# Shaping a minibinder against cytochrome c556

The starting design is a 65-residue, three-helix minibinder that rests its first two helices and adjoining loops against cytochrome c556 from Gammaproteobacteria.

Target: MTPFVMKTTLIVATLALLAGSAQAQEGTAEGLVAGMERADMTYRELMEVMGGASGLMHEGILRQNPQMVKSGANIILTHPAPSHDPWAIMAEEDQAGFKSSLVAFDKLLDEYSESTAAAASERDWPAASQALQELNTACVSCHAMWKDKVK

Starting binder: MRAARRALRIIRKAARRGTSPRVLDWYLNALESFLRYYDDNGEYAAEIIKEARRIVKRAKKRRRR

Predicted starting complex, target first:
């Protein structure tokens, strides 16, 4: 009966992380950015490239072209950090919440980009379309929370 | 077409500023992918890609390590 307690603890720890539990510097937006090389571009310019990459994936699915889907996914999966702290686009009072979103949505973008490309490589176009829709939802969700609050 | 020229200016600027080879490759890959797909002017796209490749190649030679 002891294995039951271990699985319950794992679930609670995951939820606590999403709820902004007191955490060391790893798993923070600062840690995420520090682990990336910086490009000579603003956050807005980076987002424009990410939007274009999702467009490549969408058109690749419509054309049933796995290489186009893979090209778009790779741009997202290997993106650098912008030349400034991403949260600098927000007012001070909004930066903490934005940082939490950056960490969560960076993972979702990676996961859904990989899933879309994997499905396309197997020519499973319904699955690729479904995975791309999840990516789109992640993008829209983040924008719904934050886009109107950008300075 | 205008987006491609802007992307080329970004690559040129990054190369001058000593941006890492990995990031320069990312810029080049993104530009190539977009021009291959979104720009139906193949001759213009080929010229832009050729120039971007030249810029990145020269920048990598200057870095040495």
């Amino acid at each position: 009966m002891t294995p039951f307690v271990m699985k319950t603890t794992l679930i609670v720890a995951t939820l606590a992380l999403l709820a902004g539990s007191a955490q060391a510097q790893e798993g923070t937006a600062e840690g995420l950015v520090a682990g990336m090389e910086r490009a000579d571009m603003t956050y807005r310019e980076l987002m424009e490239v990410m939007g274009g990459a999702s467009g490549l994936m969408h058109e690749g699915i419509l054309r049933q072209n796995p290489q186009m889907v893979k090209s778009g996914a790779n741009i997202i999966l290997t993106h650098p950090a912008p030349s400034h702290d991403p949260w600098a686009i927000m007012a001070e009072e909004d930066q903490a919440g934005f940082k939490s979103s950056l960490v969560a949505f960076d993972k979702l973008l990676d996961e859904y980009s990989e899933s879309t490309a994997a499905a396309a490589s197997e020519r499973d176009w319904p699955a690729a379309s479904q995975a791309l829709q999840e990516l789109n939802t992640a993008c829209v969700s983040c924008h719904a929370m934050w886009k109107d609050k950008v300075k | 077409m205008r987006a491609a020229r802007r992307a080329l200016r970004i690559i040129r600027k990054a190369a001058r500023r000593g941006t890492s080879p990995r990031v320069l490759d990312w810029y080049l890959n993104a530009l190539e992918s977009f021009l291959r797909y979104y720009d139906d002017n193949g001759e213009y796209a080929a010229e832009i890609i050729k120039e971007a490749r030249r810029i990145v190649k020269r920048a990598k030679k200057r870095r040495r390590r």

From the second helix, binder Trp26 reaches among target Met41, Leu46, Val49, Met50, Ile75, Thr78, His79 and Pro80. Binder Phe34, Tyr37 and Tyr38 gather around target Leu56. On the first helix, binder Arg6 and Arg17 form salt bridges with target Glu48 and Asp40, respectively.

All structures and mutation effects here come from computational prediction, not measurement. Each variant is built on and compared with the template, the best design so far.

## V23M and Y38L

What happens with methionine at binder position 23 and leucine at 38? The predicted loss is large, and the template stays.

Binder Val23 lies against target Glu37 and Ala39, while binder Tyr38 hydrogen-bonds to the backbone of target Gly55 and Leu56. Leucine lacks the hydroxyl and methionine may fit poorly, but the variant has no reliable placement to check either idea against.

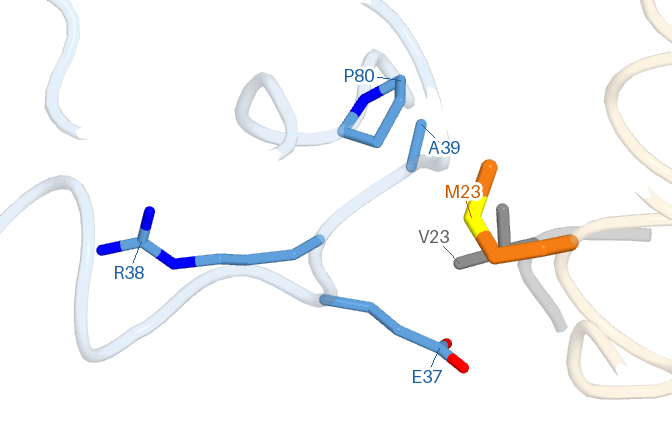
V23M near target Glu37, Arg38, Ala39 and Pro80, with the old side chain gray, the new one orange and target residues blue. In every panel, a dashed line is a polar contact in that particular model; some don't hold up in repeat predictions, and the text doesn't count them.

## T19N and A30V

How do a loop asparagine and a helical valine fare? Together they are predicted to strengthen binding, and both enter the template.

Binder Asn19 hydrogen-bonds to the backbone of target Asp40, where threonine had no lasting contact. Binder Val30 keeps alanine's contact with target Ile75 and adds target Val49, which binder Phe34 releases. Either addition could explain the gain.

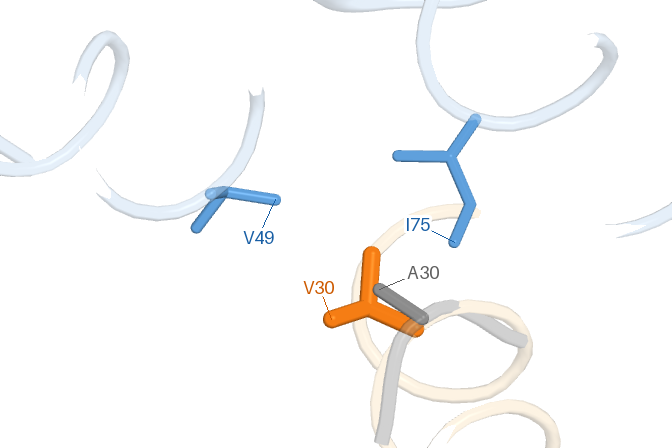
A30V beside target Val49 and Ile75.

## V23Q and F34L

What if binder Val23 becomes glutamine and Phe34 becomes leucine? The predicted effect is strongly negative, so neither is kept.

No dependable bound arrangement emerges. Glutamine puts a longer, polar group where valine meets target Glu37 and Ala39, and leucine may cover target Gly52 and Leu56 less fully than the ring does.

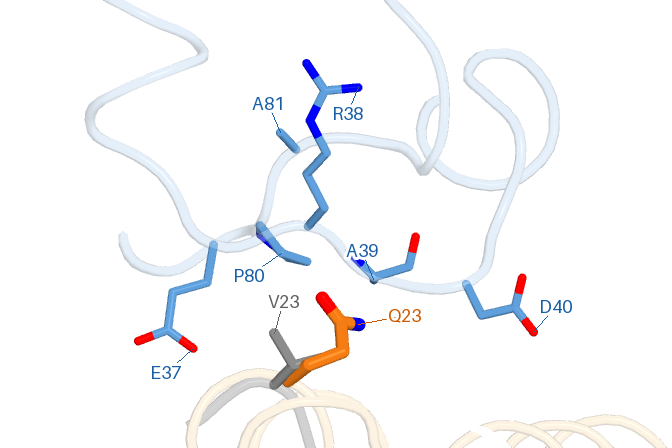
V23Q overlaid on the template's pose, near target Glu37, Ala39, Asp40 and Pro80.

## P21M and Y27L

What comes of methionine at 21 and leucine at 27 in the binder's second helix? A predicted gain makes this the new template.

Binder Tyr27 touched target Ala39 and Met41 and bonded to the Asp40 backbone, whereas leucine only grazes Met41. Position 21 has no stable contact either way. Binder Trp26 gains a hydrogen bond to target Thr78, and binder Tyr38 shifts a backbone bond from target Gly55 to Gly52, so the helix may settle better overall.

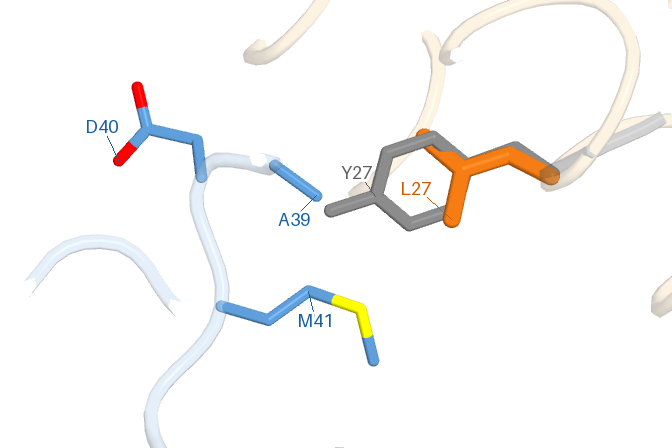
Y27L beside target Ala39, Asp40 and Met41.

## K13H and Y37F

How does the binder respond to histidine at 13 and phenylalanine at 37? Binding is predicted to weaken sharply, and both are dropped.

Histidine loses lysine's contact with target Asp40, and is mostly uncharged beside that acid. Binder Phe37 retains target Leu56 and Met68 and adds Gln67, but binder Tyr38 loses its bond to target Gly52. The missing charge is one plausible cause.

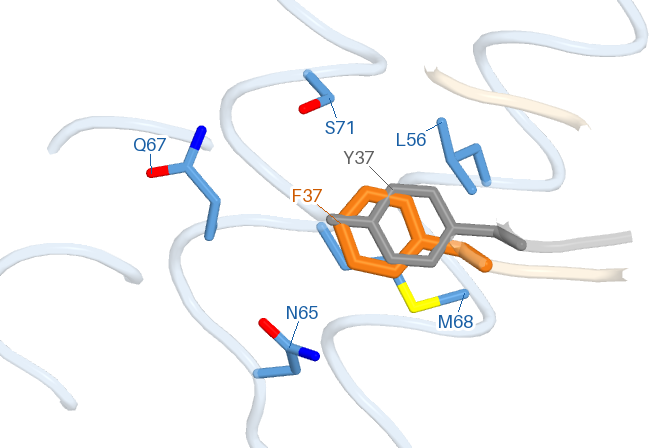
Y37F among target Leu56, Asn65, Gln67, Met68 and Ser71.

## V30I and Y38W

What does extra bulk at binder positions 30 and 38 do? It brings a large predicted loss, leaving the template unchanged.

The variant cannot be placed with confidence. Isoleucine may crowd valine's spot against target Val49 and Ile75, and tryptophan may fail to reproduce tyrosine's bonds to the backbone of target Gly52 and Leu56.

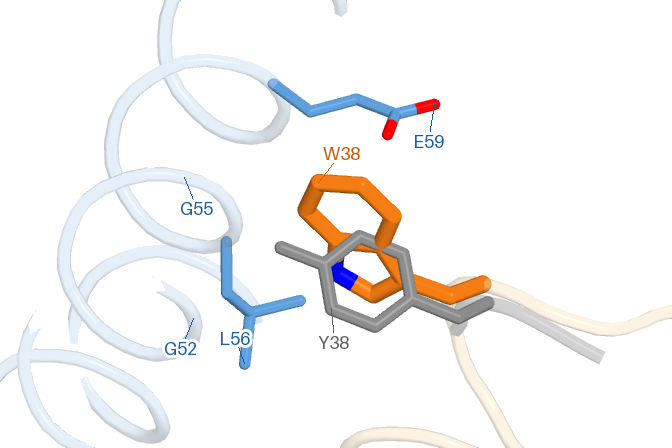
Y38W near target Gly52, Gly55, Leu56 and Glu59.

## R17D and Y38F

What follows from reversing the charge at binder position 17 and removing the hydroxyl at 38? The predicted effect is negative, and the template stands.

Aspartate replaces a salt bridge to target Asp40 with a nearby like charge. Phenylalanine touches target Leu56 and Glu59 but gives up tyrosine's backbone hydrogen bonds. Both changes could contribute.

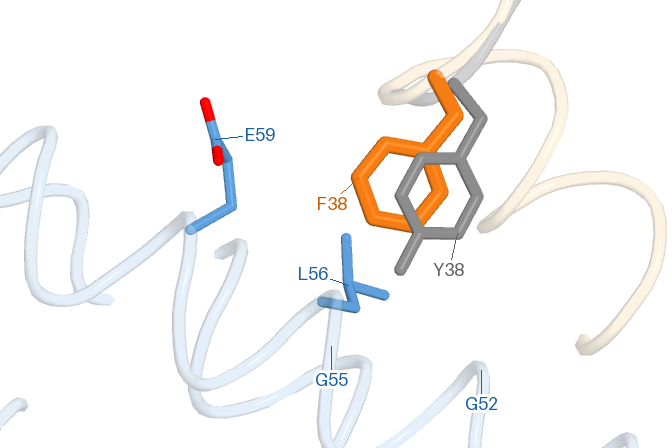
Y38F near target Gly52, Gly55, Leu56 and Glu59.

## V23P and F34R

How do proline at 23 and arginine at 34 affect the binder? They are predicted to weaken binding greatly and are discarded.

The binder's position becomes uncertain. Proline may distort the helix where valine meets target Glu37 and Ala39. Arginine brings charge to phenylalanine's nonpolar patch of target Val49, Gly52 and Leu56.

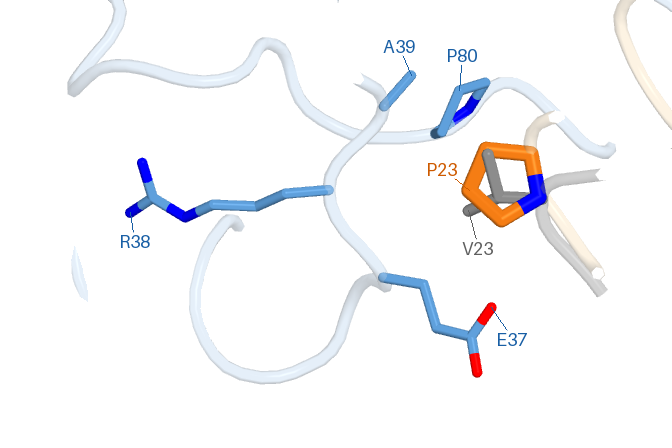
V23P near target Glu37, Arg38, Ala39 and Pro80.

## I10L and K13R

What do two conservative swaps in the first helix change? Their predicted effect is positive, and both carry forward.

Binder Leu10 reaches target Met41 and Glu45, where isoleucine made no consistent contact. Binder Arg13 still touches target Asp40, now bonds to its backbone, and forms a salt bridge with target Glu45. Arginine's broad charged tip seems suited to serving both partners. Binder Arg6 also regains its bridge to target Glu48.

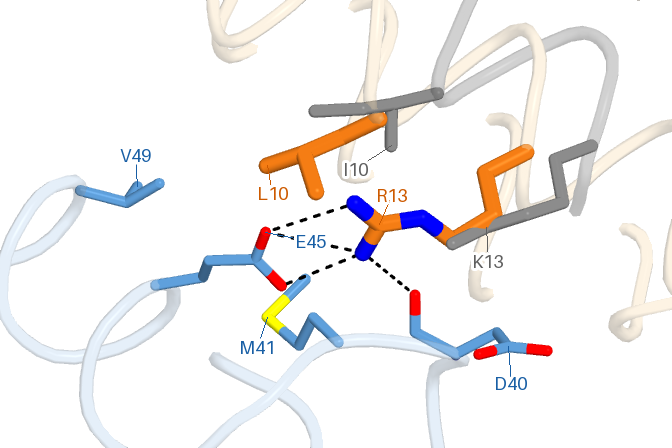
K13R and I10L beside target Asp40, Met41, Glu45 and Val49.

## A3L and D25E

What about leucine at binder position 3 and glutamate at 25? Predicted binding is essentially unchanged, so the template remains.

Neither original residue engages the target steadily. Leucine only brushes target Glu48 and Gly52, and glutamate finds no regular partner, suggesting that both positions are peripheral.

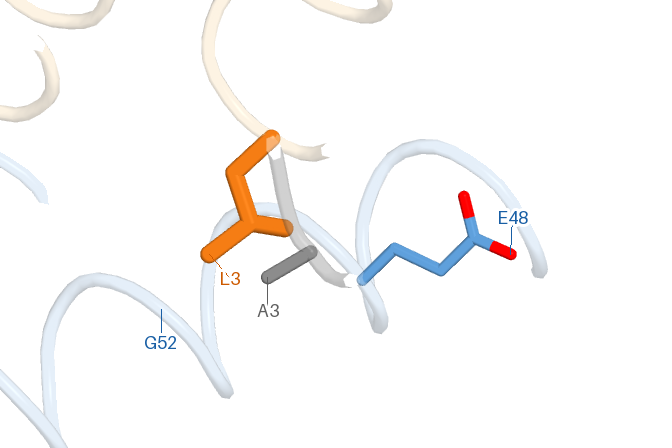
A3L near target Glu48 and Gly52.

## L10R and V23Y

Where do arginine at 10 and tyrosine at 23 take the binder? The result is a predicted loss, and neither is adopted.

Arginine keeps leucine's contact with target Met41 and pairs with Glu45. Tyrosine extends from target Ala39 to Glu37 and Pro80, and both new residues bond to the target Asp40 backbone. However, binder Arg13 loses its own bond there, and binder Arg6 lets go of target Glu48. The new contacts may displace more useful ones.

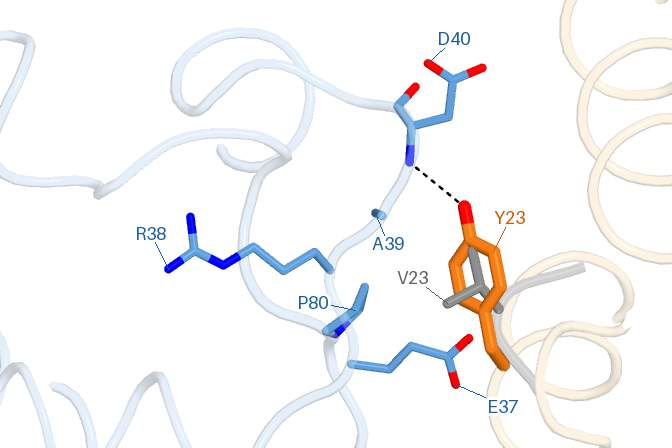
V23Y among target Glu37, Arg38, Ala39, Asp40 and Pro80.

## G42P and R58E

What happens when the binder's third helix takes a proline and a glutamate? Binding is predicted to strengthen, and the template takes both.

Neither position has a steady target contact before or after, and binder Tyr38 stops resting on target Leu56. The contacts do not explain this gain.

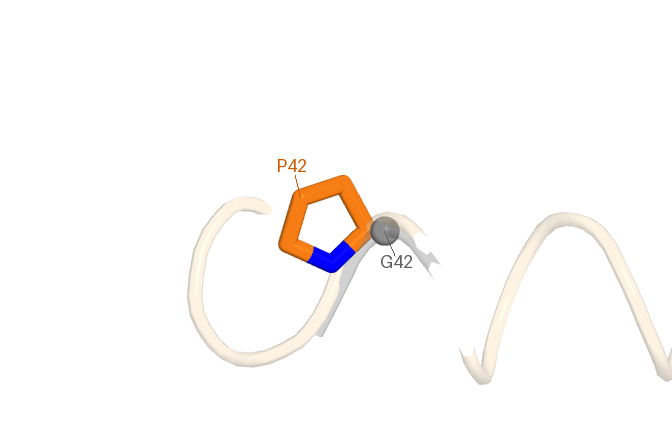
G42P, with no target residue close enough to draw.

## L10F and W26M

How does the binder fare with phenylalanine at 10 and methionine at 26? A steep predicted loss rules the pair out.

No trustworthy pose remains. Binder Leu10 only skims the target in this template, but binder Trp26 fills the pocket around target Met41, Val49 and Ile75 and hydrogen-bonds to Ile75 and Thr78. Methionine has neither its broad ring nor its hydrogen-bond donor, making W26M the likelier cause, though it is not tested alone.

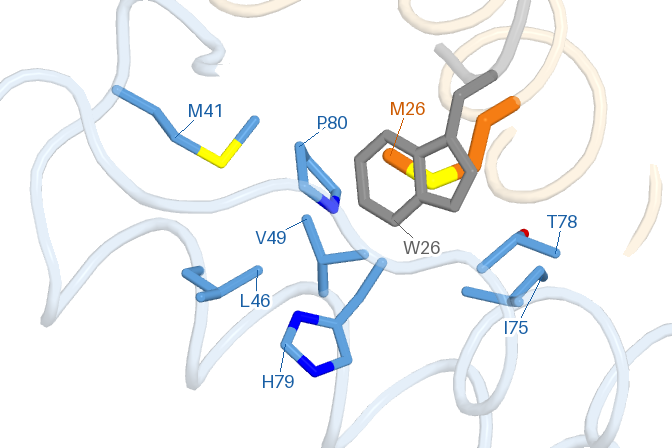
W26M among target Met41, Leu46, Val49, Ile75, Thr78, His79 and Pro80.

## I11L and D39G

What do leucine at binder position 11 and glycine at 39 bring? The predicted effect is about neutral, and neither carries forward.

Position 11 still lacks a lasting contact, and glycine removes a faint touch on target Arg63. Binder Tyr37 and Tyr38 gain contacts while binder Arg6 loses some packing, changes that may balance out.

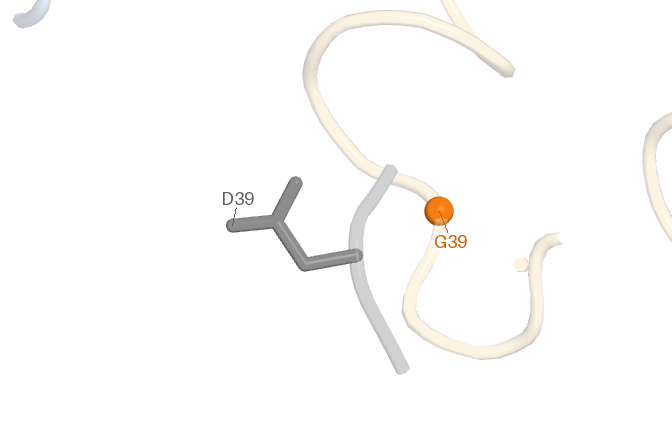
D39G with the template overlaid on the variant's pose, and no target residue near enough to draw.

## R17K and N19V

What if binder Arg17 becomes lysine and Asn19 becomes valine? The pair is predicted to weaken binding and is set aside.

Both still touch target Asp40, but arginine's salt bridge and asparagine's backbone bond disappear. A new bridge from binder Arg13 to that aspartate apparently fails to compensate.

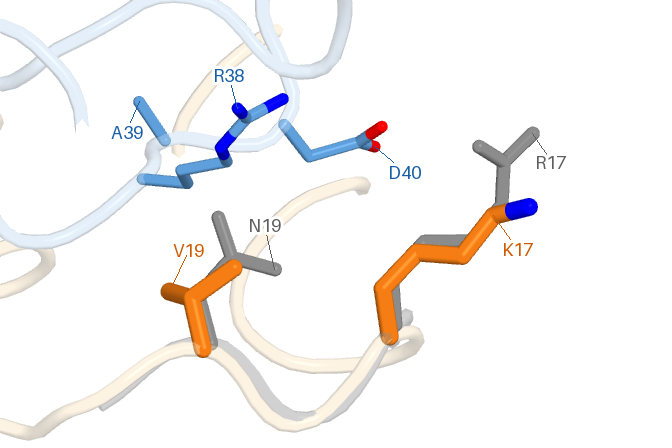
N19V and R17K beside target Arg38, Ala39 and Asp40.

## S33M and Y38L

How do nonpolar replacements at binder positions 33 and 38 perform? Their predicted effect is negative, so the template holds.

Methionine lies against target Gly52, Ala53, Leu56 and Ile75, where serine made only glancing contact. Position 38 has no stable contact in either design. Binder Trp26 loses target Met50 and a hydrogen bond to Thr78, so the added bulk may shift this anchor.

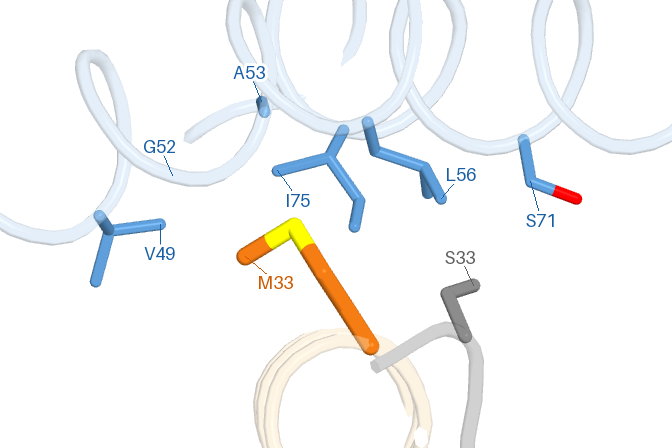
S33M among target Val49, Gly52, Ala53, Leu56, Ser71 and Ile75.

## R6N and N19R

What results when binder Arg6 and Asn19 trade side chains? There is a predicted loss, and the exchange is not kept.

Binder Asn6 scarcely reaches target Glu48, losing the salt bridge. Binder Arg19 pairs with target Asp40 but forfeits asparagine's backbone bond. Even with a new bridge from binder Arg9 to target Glu45, the original placement of charges appears preferable.

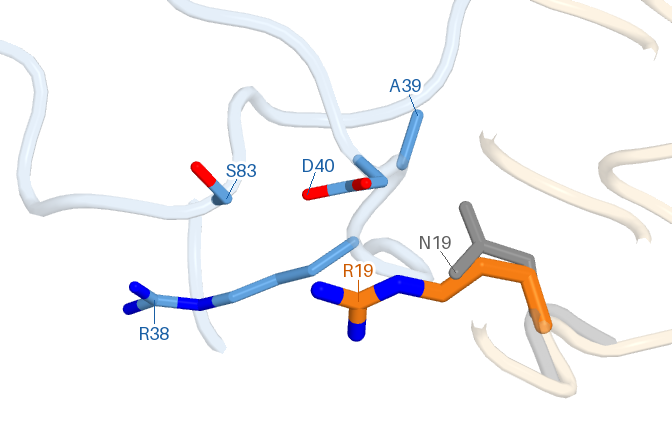
N19R near target Arg38, Ala39, Asp40 and Ser83.

## L10T and R36T

What does threonine do at binder positions 10 and 36? Predicted binding falls markedly, and the template is retained.

Leucine's light contacts around target Met41 vanish, as does arginine's hydrogen bond to target Ser71. Binder Arg6 also loses target Glu48, and binder Arg13 its bond to the target Asp40 backbone. Short, branched threonine may both reach less far and support the helices less well.

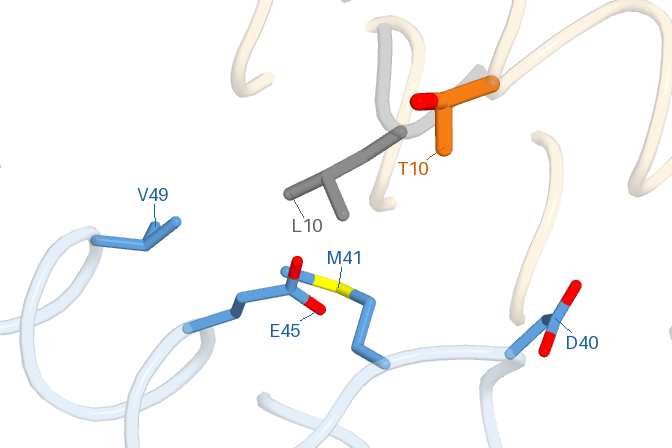
L10T near target Asp40, Met41, Glu45 and Val49.

## The resulting design

The best design carries I10L, K13R, T19N, P21M, Y27L, A30V, G42P and R58E, for a large predicted gain over the start.

Final binder: MRAARRALRLIRRAARRGNSMRVLDWLLNVLESFLRYYDDNPEYAAEIIKEARRIVKEAKKRRRR

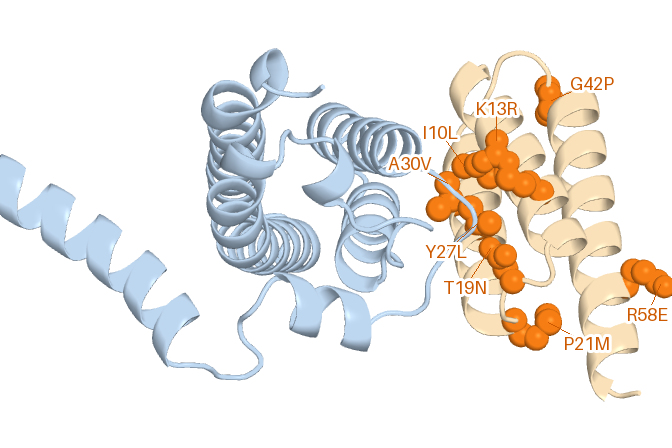
The final complex, with the target pale blue, the binder pale orange and side chains that differ from the start as orange spheres.

## What this target wants

The predictions favor a nonpolar second-helix face: binder Trp26 in the pocket by target Ile75 and Thr78, compact Val30 against target Val49 and Ile75, and aromatic Phe34 over target Gly52 and Leu56. They also favor keeping binder Val23, Arg36, Tyr37 and Tyr38 around that face.

For the target's acidic Asp40, Glu45 and Glu48, the predictions prefer arginines at binder positions 6, 13 and 17, with Leu10 alongside and Asn19 bonding to the target backbone.

Because mutations come in pairs, individual roles remain inferences. The predictions argue against shrinking or charging the aromatic anchors, placing an acid beside target Asp40, and adding contacts at the expense of established hydrogen bonds and salt bridges.